# Designing a minibinder against a Bet v I/major latex protein domain

An exposed β-strand poses a particular chemical problem. Its backbone offers hydrogen bonds that almost any other strand could satisfy, so a selective partner must also fit the surrounding side chains. The target here, a Bet v I/major latex protein domain-containing protein from Ranunculales, presents such a strand beside a helical surface that mixes nonpolar and charged groups.

Target sequence: MKNQVVLFICLLFLVHTGESLKYTLIGELEVAASANDVWAFFASNDAPRMFVQLLPGVFDRIEILEGNGGVGSVLRVVYPAGSVPLTNLEKFVTIDNRRRLKEILQTEGGYLDLGVTYFMESFQIIRRGANSCTIKSMINYEVPDDLAANVSPLISIEGLINMAKVAAKYIIDNKNKASSVADM

Starting binder, 66 residues: LSKLTVTIRPDNTGVTVTVTLEPDGTVTVTPSDPETTYTIKRGDKVVIVTIRKGDIEFEVKLDLDD

Here is the predicted structure of the unmutated complex.
């Protein structure tokens, strides 16, 4: 009887274990600014502080726990009270100037507490011309098949698109301001 | 106004759905397979595209006021 129960439990576990499904969300925003200027914003050690400033009401705070805001930095992100998720840790695992690529891995809390097994955000700045680029925002995540219907509606590319929009606006506004001063 | 393209891969296959907002406000949705369905709700300031495959639903909100 015990051996049959163990076999049934193992069989049910094997039958019931779904694979993690991989999801990719991409937002590509065309920007009337140079790739270098836009990349300098994203690659800056100060980018976390700037995003809190440029997106009022989106973050309660972002804390640098390790590093200085460059590659290898570990951050705690805290969202306003009542948010789901409320907080996560994340690591800047890639800041690659040649590819103009920043990759941000969630390491604790956040969607991982909801059953997500992998959650990577990225920004890549793709040159389109001397004064134009695309900000390619991406989320790659993995979630067990049986959790996907409950979790995937909580995950949206809109947050990254809004970060891309405010970064682009900041760069364009500062360039216009500097050009105006120079004409004086 | 900037062109915005959102691409969703709803599983670990090559299946994709592309949602494009053109600068003139036109929204195009292009699923790669016939099993993926979508609806478009266009308001004055926002377009909401709901994408369904099996039991999984994705929502894309596109701001028209940028």
């Amino acid at each position: 009887m015990k051996n049959q129960v163990v076999l049934f439990i193992c069989l049910l576990f094997l039958v019931h274990t779904g694979e993690s499904l991989k999801y990719t969300l991409i937002g590509e925003l065309e920007v009337a600014a140079s790739a270098n200027d836009v990349w300098a914003f994203f690659a800056s050690n100060d980018a976390p502080r700037m995003f809190v400033q440029l997106l009022p009401g989106v973050f309660d705070r972002i804390e640098i726990l390790e590093g200085n805001g460059g590659v290898g930095s570990v951050l705690r992100v805290v969202y306003p009270a009542g948010s789901v998720p409320l907080t996560n840790l994340e690591k800047f695992v890639t800041i690659d100037n040649r590819r103009r690529l920043k990759e941000i891995l969630q390491t604790e809390g956040g969607y991982l507490d909801l059953g997500v097994t992998y959650f990577m955000e990225s920004f890549q700045i793709i040159r389109r011309g001397a004064n134009s680029c695309t900000i390619k925002s991406m989320i790659n995540y993995e979630v067990p098949d049986d959790l996907a219907a409950n979790v995937s509606p909580l995950i949206s590319i809109e947050g990254l698109i809004n970060m891309a929009k405010v970064a682009a606006k900041y760069i364009i506004d500062n360039k216009n301001k500097a050009s105006s001063v120079a004409d004086m | 106004l900037s062109k915005l393209t959102v691409t969703i891969r709803p599983d670990n296959t090559g299946v994709t759905v592309t949602v494009t907002l053109e600068p003139d406000g036109t929204v195009t949705v292009t699923p790669s397979d016939p099993e993926t369905t979508y609806t478009i709700k266009r308001g004055d300031k926002v377009v909401i595209v709901t994408i369904r495959k099996g039991d999984i639903e994705f929502e894309v909100k596109l701001d028209l006021d940028d």

Every structure and ranking below reflects how a prediction model sees the interface, and none comes from an experiment.

The binder's first strand pairs with target residues Thr24 to Glu30, while its sixth strand lies against the helical surface. Each variant is built from and compared with the baseline, the best design so far. Residues belong to the binder unless identified as the target's.

## Thr58 and Leu61

With threonine in place of Phe58 and leucine in place of Lys61, the variant ranks far lower. In the baseline's sixth strand, Phe58 rests against target Tyr23, Leu25 and Ser152, and Lys61 meets target Glu158. The variant has no reliable predicted pose. Losing either the ring or the positive charge could be responsible.

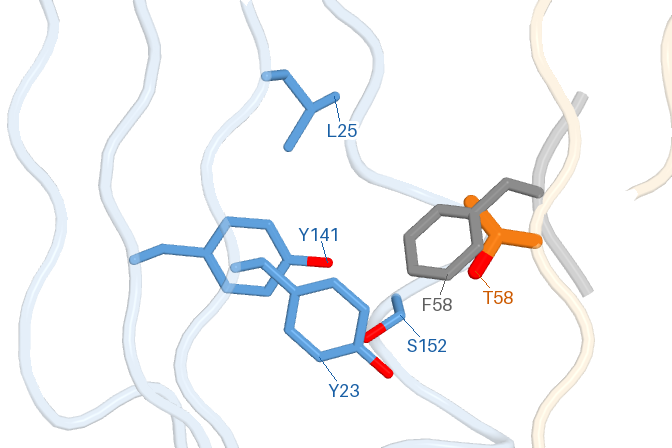
Threonine in place of Phe58 near target Tyr23, Leu25, Tyr141 and Ser152, with the old side chain gray, the new one orange and target residues blue. Each close-up shows one of several predicted models, with close polar atoms joined by dashes; the text counts only contacts that most of the models share.

## Tyr11 and Met12

Tyrosine in place of Asp11, together with methionine in place of Asn12, also ranks far lower. In the loop after the first strand, Asp11 grazes target Lys22 and Tyr23, while Asn12 contacts target Leu21 and Lys22. Both changes replace small polar groups with larger, more hydrophobic ones, but the resulting pose is too uncertain to show which matters.

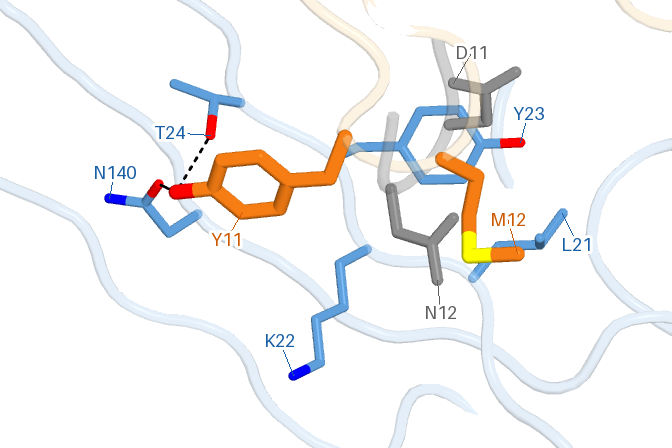
Tyrosine in place of Asp11 and methionine in place of Asn12, near target Leu21, Lys22, Tyr23 and Thr24.

## Pro2 and His58

Proline in place of Ser2 and histidine in place of Phe58 give a variant that ranks higher. Pro2 keeps serine's contact with target Leu29 but loses its hydrogen bond to the backbone of target Glu30. His58 gives up target Leu25 and Ser152, stays against target Tyr23 and hydrogen-bonds to target Tyr141. Asp63 also gains a salt bridge with target Lys165.

A polar ring plausibly suits these tyrosines, offering both a flat surface and a partner for a hydroxyl group. Neither change can be credited alone, and both enter the baseline.

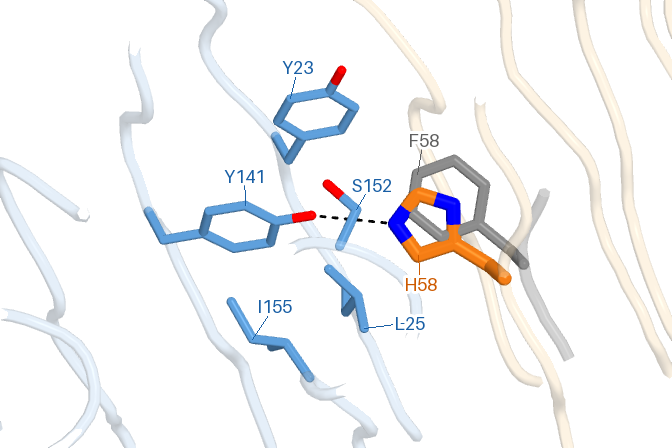
Histidine in place of Phe58, near target Tyr23, Leu25, Tyr141, Ser152 and Ile155.

## Gln12

Glutamine in place of Asn12 drops the design far lower in rank. The amide now sits one methylene farther from the loop backbone, retaining contact with target Lys22 and adding target Leu21. These contacts do not explain the fall.

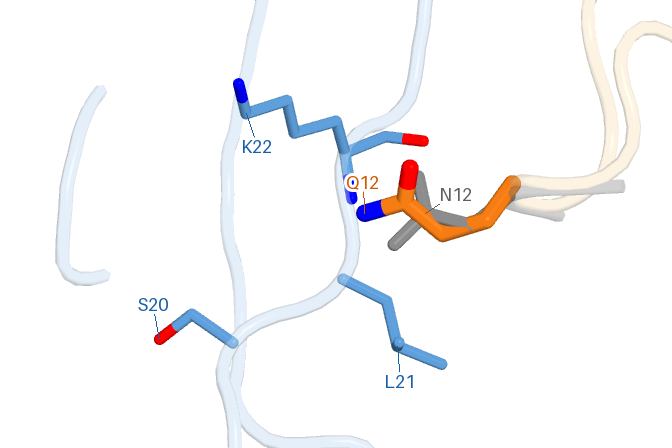
Glutamine in place of Asn12, beside target Ser20, Leu21 and Lys22.

## His4 and Phe55

A variant with histidine in place of Leu4 and phenylalanine in place of Asp55 ranks far lower, and the model cannot place it reliably. Leu4, in the first strand, lies against target Leu29 and Ile161, whereas the loop residue Asp55 only brushes target Ala149. A polar ring at the hydrophobic contact is the likelier cause, although Phe55 may contribute.

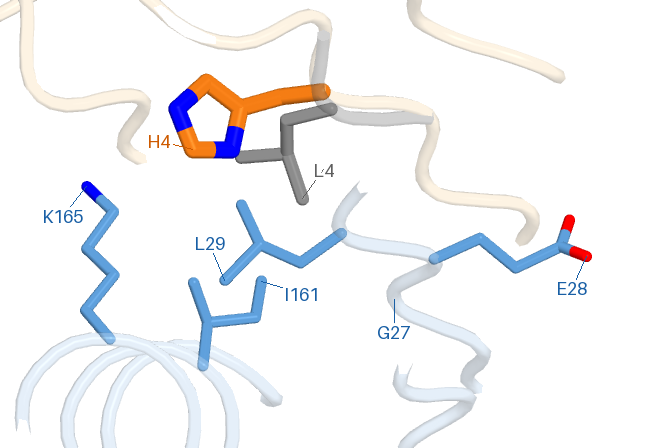
Histidine in place of Leu4 near target Leu29, Ile161 and Lys165, with the variant laid onto the earlier design's pose.

## Lys4 and Glu11

Lysine in place of Leu4, paired with glutamate in place of Asp11, likewise ranks far lower and leaves the pose uncertain. Glu11 preserves the charge of a residue that only skims target Lys22. Lys4 is the more drastic change, since putting a charge against target Leu29 and Ile161 would probably strip away water without compensation.

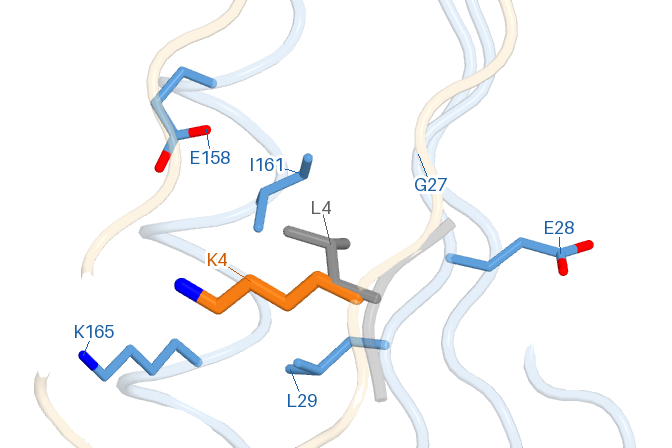
Lysine in place of Leu4, near target Leu29, Glu158, Ile161 and Lys165.

## Asp15 and Asn63

With aspartate in place of Val15 and asparagine in place of Asp63, the design ranks higher. Position 15, in the second strand, makes no consistent target contact before or after. In the sixth strand, Asp63 bridges to target Lys165 but also approaches the like-charged target Glu158. Neutral Asn63 only lightly contacts target Asn162 and Lys165.

Relieving repulsion may be worth more than the salt bridge, though an indirect effect of Asp15 remains possible. Both changes are carried forward.

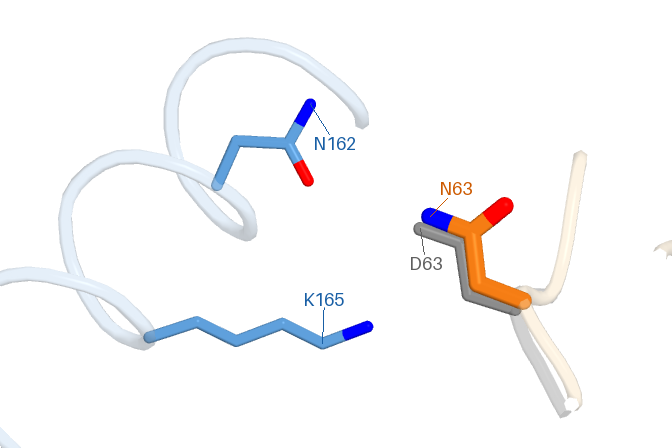
Asparagine in place of Asp63, beside target Asn162 and Lys165.

## Ser3 and Asp63

Serine in place of Lys3 and aspartate in place of Asn63 leave the variant ranking far lower. Ser3 retains the backbone hydrogen bonding and contact with target Glu30, though it lacks lysine's complementary charge. Asp63 again approaches target Glu158, now without the salt bridge to target Lys165. Repulsion is a reasonable explanation, but it is not isolated from the change at position 3.

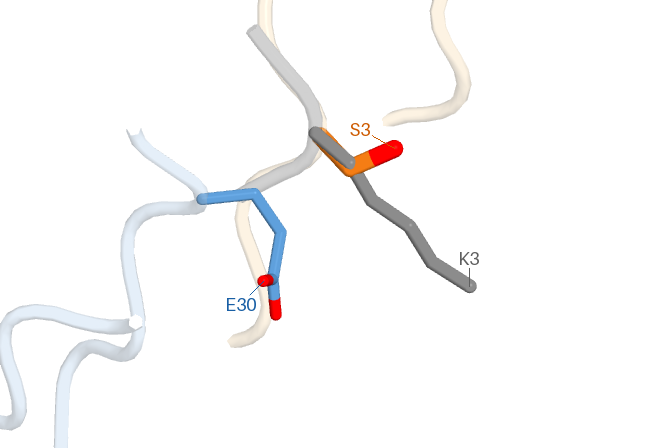
Serine in place of Lys3, beside target Glu30.

## His2 and Ser4

Histidine in place of Pro2 with serine in place of Leu4 ranks far lower, with no dependable pose. Both original residues touch target Leu29, and Leu4 also covers target Ile161. Histidine, lysine and serine all reduce hydrophobicity at position 4, suggesting that it needs a nonpolar side chain, though each comes with a second change.

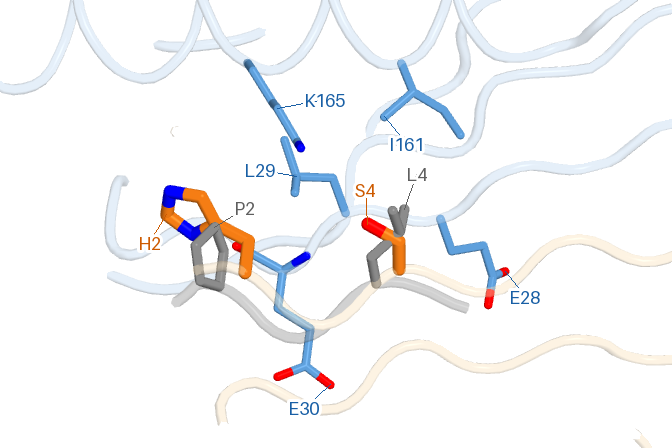
Histidine in place of Pro2 and serine in place of Leu4, near target Leu29, Glu30, Ile161 and Lys165.

## Phe7 and Glu61

When phenylalanine appears in place of Thr7 and glutamate in place of Lys61, the ranking falls far lower. Phe7 preserves the first strand's backbone pairing with target Ile26 and adds packing against it. Glu61 still touches target Glu158, but now sets one carboxylate beside another. This charge reversal is the more apparent liability.

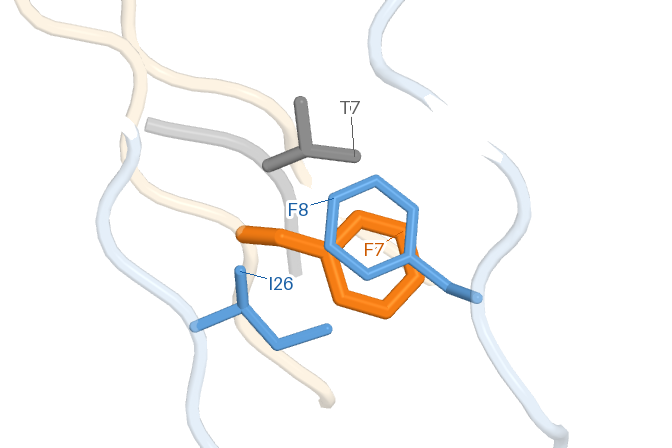
Phenylalanine in place of Thr7, near target Phe8 and Ile26.

## Asn10

Asparagine in place of Pro10 ranks far higher and joins the baseline. At the end of the first strand, proline only grazes target Tyr23, whereas asparagine settles against it. Ile8 gains contact with the same ring, and Asp11 now lies against target Lys22 and forms a backbone hydrogen bond with it.

Proline restricts backbone angles and lacks an amide hydrogen. Replacing it probably lets the strand pairing extend farther, which would explain why the neighboring residues benefit too.

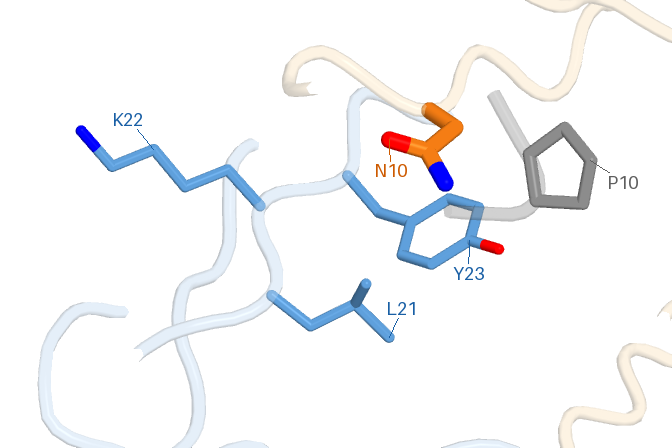
Asparagine in place of Pro10 near target Leu21, Lys22 and Tyr23, with the old binder laid onto the new pose.

## Lys6 and Ala61

The combination of lysine in place of Val6 and alanine in place of Lys61 ranks lower. The salt bridge to target Glu158 passes from position 61 to position 6, while Ala61 still touches that glutamate and hydrogen-bonds to it through its backbone. However, valine's contact with target Ile157 disappears. The relocated ion pair may be a poor exchange for that hydrophobic packing.

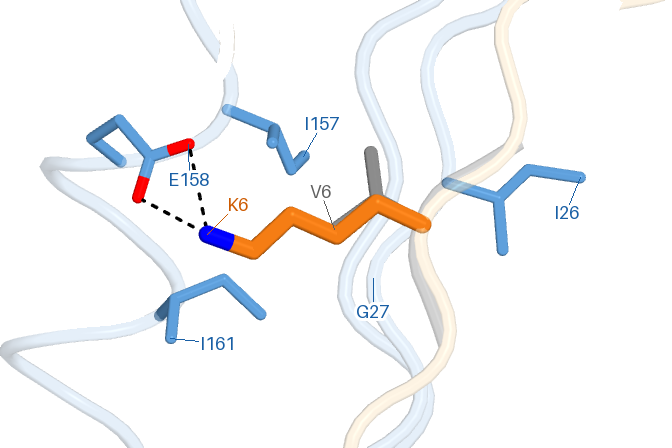
Lysine in place of Val6, near target Ile157, Glu158 and Ile161.

## His12

Histidine in place of Asn12 leaves the rank about the same, so the baseline stands. His12 keeps the hydrogen bond to target Ser20's backbone and the contact with target Leu21, but rests against target Lys22 instead of hydrogen-bonding to it. Asp11 loses its bond to target Thr24's backbone. Because a ring fits here, size alone is unlikely to explain the glutamine result, although the baseline has since changed.

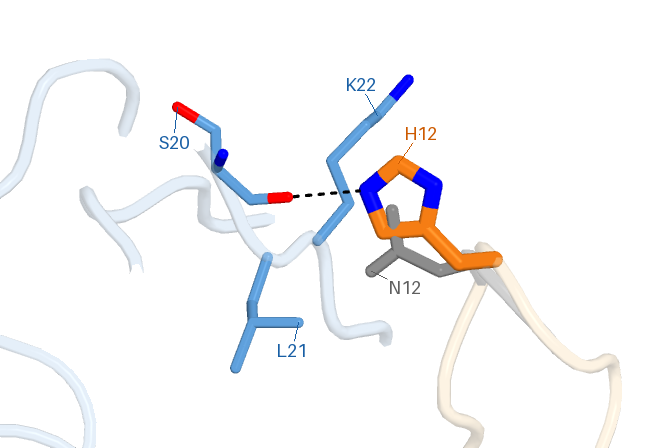
Histidine in place of Asn12, beside target Ser20, Leu21 and Lys22.

## Ile3

With isoleucine in place of Lys3, the variant ranks level with the baseline and is not adopted. Backbone pairing with target Glu30 survives without the packing against it. Pro2 loses target Leu29, while Asn63 gains a hydrogen bond to target Asn162. A positive charge at position 3 appears dispensable.

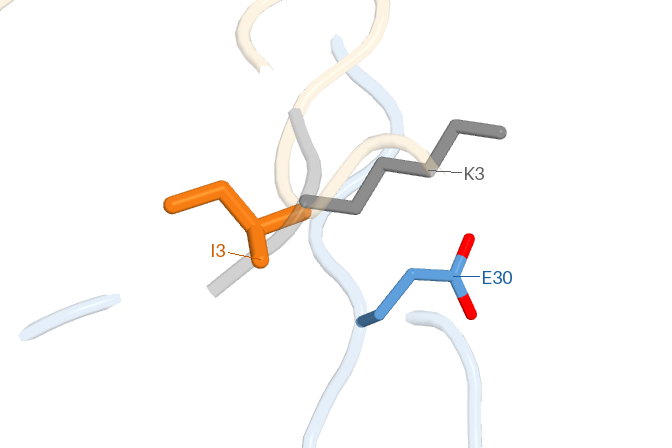
Isoleucine in place of Lys3, beside target Glu30.

## Val56 and Met57

Valine in place of Ile56 and methionine in place of Glu57 make little difference to the rank, and neither is retained. The shorter valine keeps target Tyr23 but loses target Leu21, Ala148 and Ala149. Met57 preserves the backbone hydrogen bond to target Ser152 and adds contact with target Pro153, perhaps compensating. Lys61's salt bridge to target Glu158 also disappears, suggesting that it is not essential.

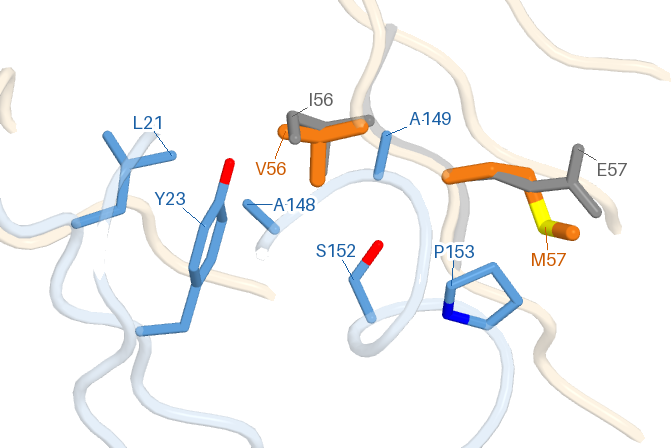
Valine in place of Ile56 and methionine in place of Glu57, near target Tyr23, Ala148, Ala149, Ser152 and Pro153.

## Ser9 and Met57

Serine in place of Arg9, again with methionine in place of Glu57, ranks about even, leaving the baseline unchanged. Ser9 maintains backbone pairing with target Thr24 but loses arginine's additional hydrogen bonding and packing there. Asp11 also loses its bond to that residue's backbone. Met57 again reaches target Pro153, so the two changes may be individually neutral or may offset each other.

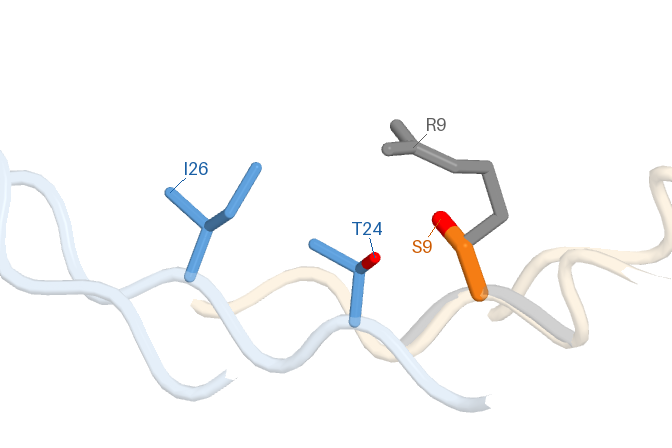
Serine in place of Arg9, near target Thr24 and Ile26.

## Asn59

Asparagine in place of Glu59 ranks neither appreciably higher nor lower and is set aside. Glutamate skims target Ser156, and asparagine skims both that residue and target Pro153. Charge seems to matter little at this peripheral position in the sixth strand.

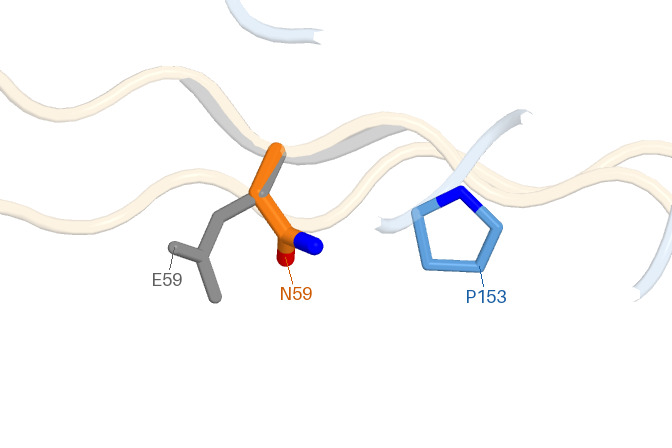
Asparagine in place of Glu59, near target Pro153.

## Met2

Methionine in place of Pro2 holds roughly the same rank and is not carried forward. The longer side chain keeps target Leu29 and reaches target Lys165, while Leu4 gains contact with target Gly27. Extra contacts near the flexible chain end need not improve predicted binding.

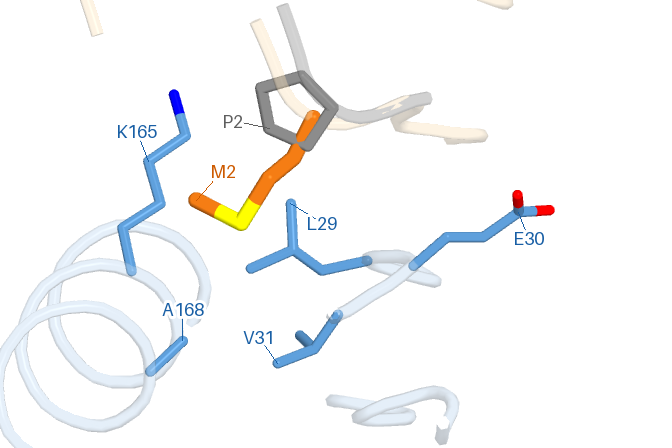
Methionine in place of Pro2, near target Leu29, Glu30, Val31, Lys165 and Ala168.

## What this target wants from a binder

The best design carries Pro2, Asn10, Asp15, His58 and Asn63. It ranks far higher than the start, and its interface is predicted with confidence.

Final binder: LPKLTVTIRNDNTGDTVTVTLEPDGTVTVTPSDPETTYTIKRGDKVVIVTIRKGDIEHEVKLNLDD

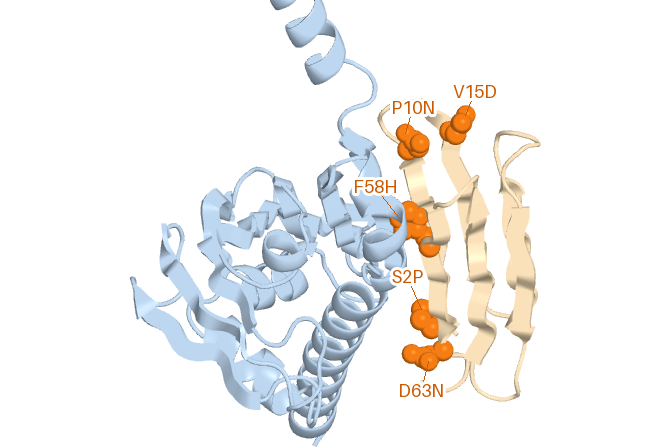
The final complex, with the target pale blue, the binder pale orange and side chains that differ from the start as orange spheres.

The predictions favor an extended strand pairing, with binder positions 3, 5, 7, 9 and 11 hydrogen-bonded through their backbones to target Glu30, Glu28, Ile26, Thr24 and Lys22. The clearest single improvement is asparagine in place of proline at position 10. Between these backbone anchors, the favored side chains are nonpolar: Leu4 against target Leu29 and Ile161, Val6 against target Ile157, and Ile8 against target Tyr23 and Leu25. The following loop accommodates asparagine or histidine at position 12, while glutamine fares poorly in the earlier baseline.

In the sixth strand, the predictions favor an aliphatic residue at 56 and a ring at 58 beside target Tyr23, with histidine also able to hydrogen-bond to target Tyr141. Lysine at 61 and neutral asparagine at 63 suit the surroundings of target Glu158. Although the evidence comes from paired changes, the features to avoid appear to be polar side chains at 4 and 6 and negative charge at 61 and 63.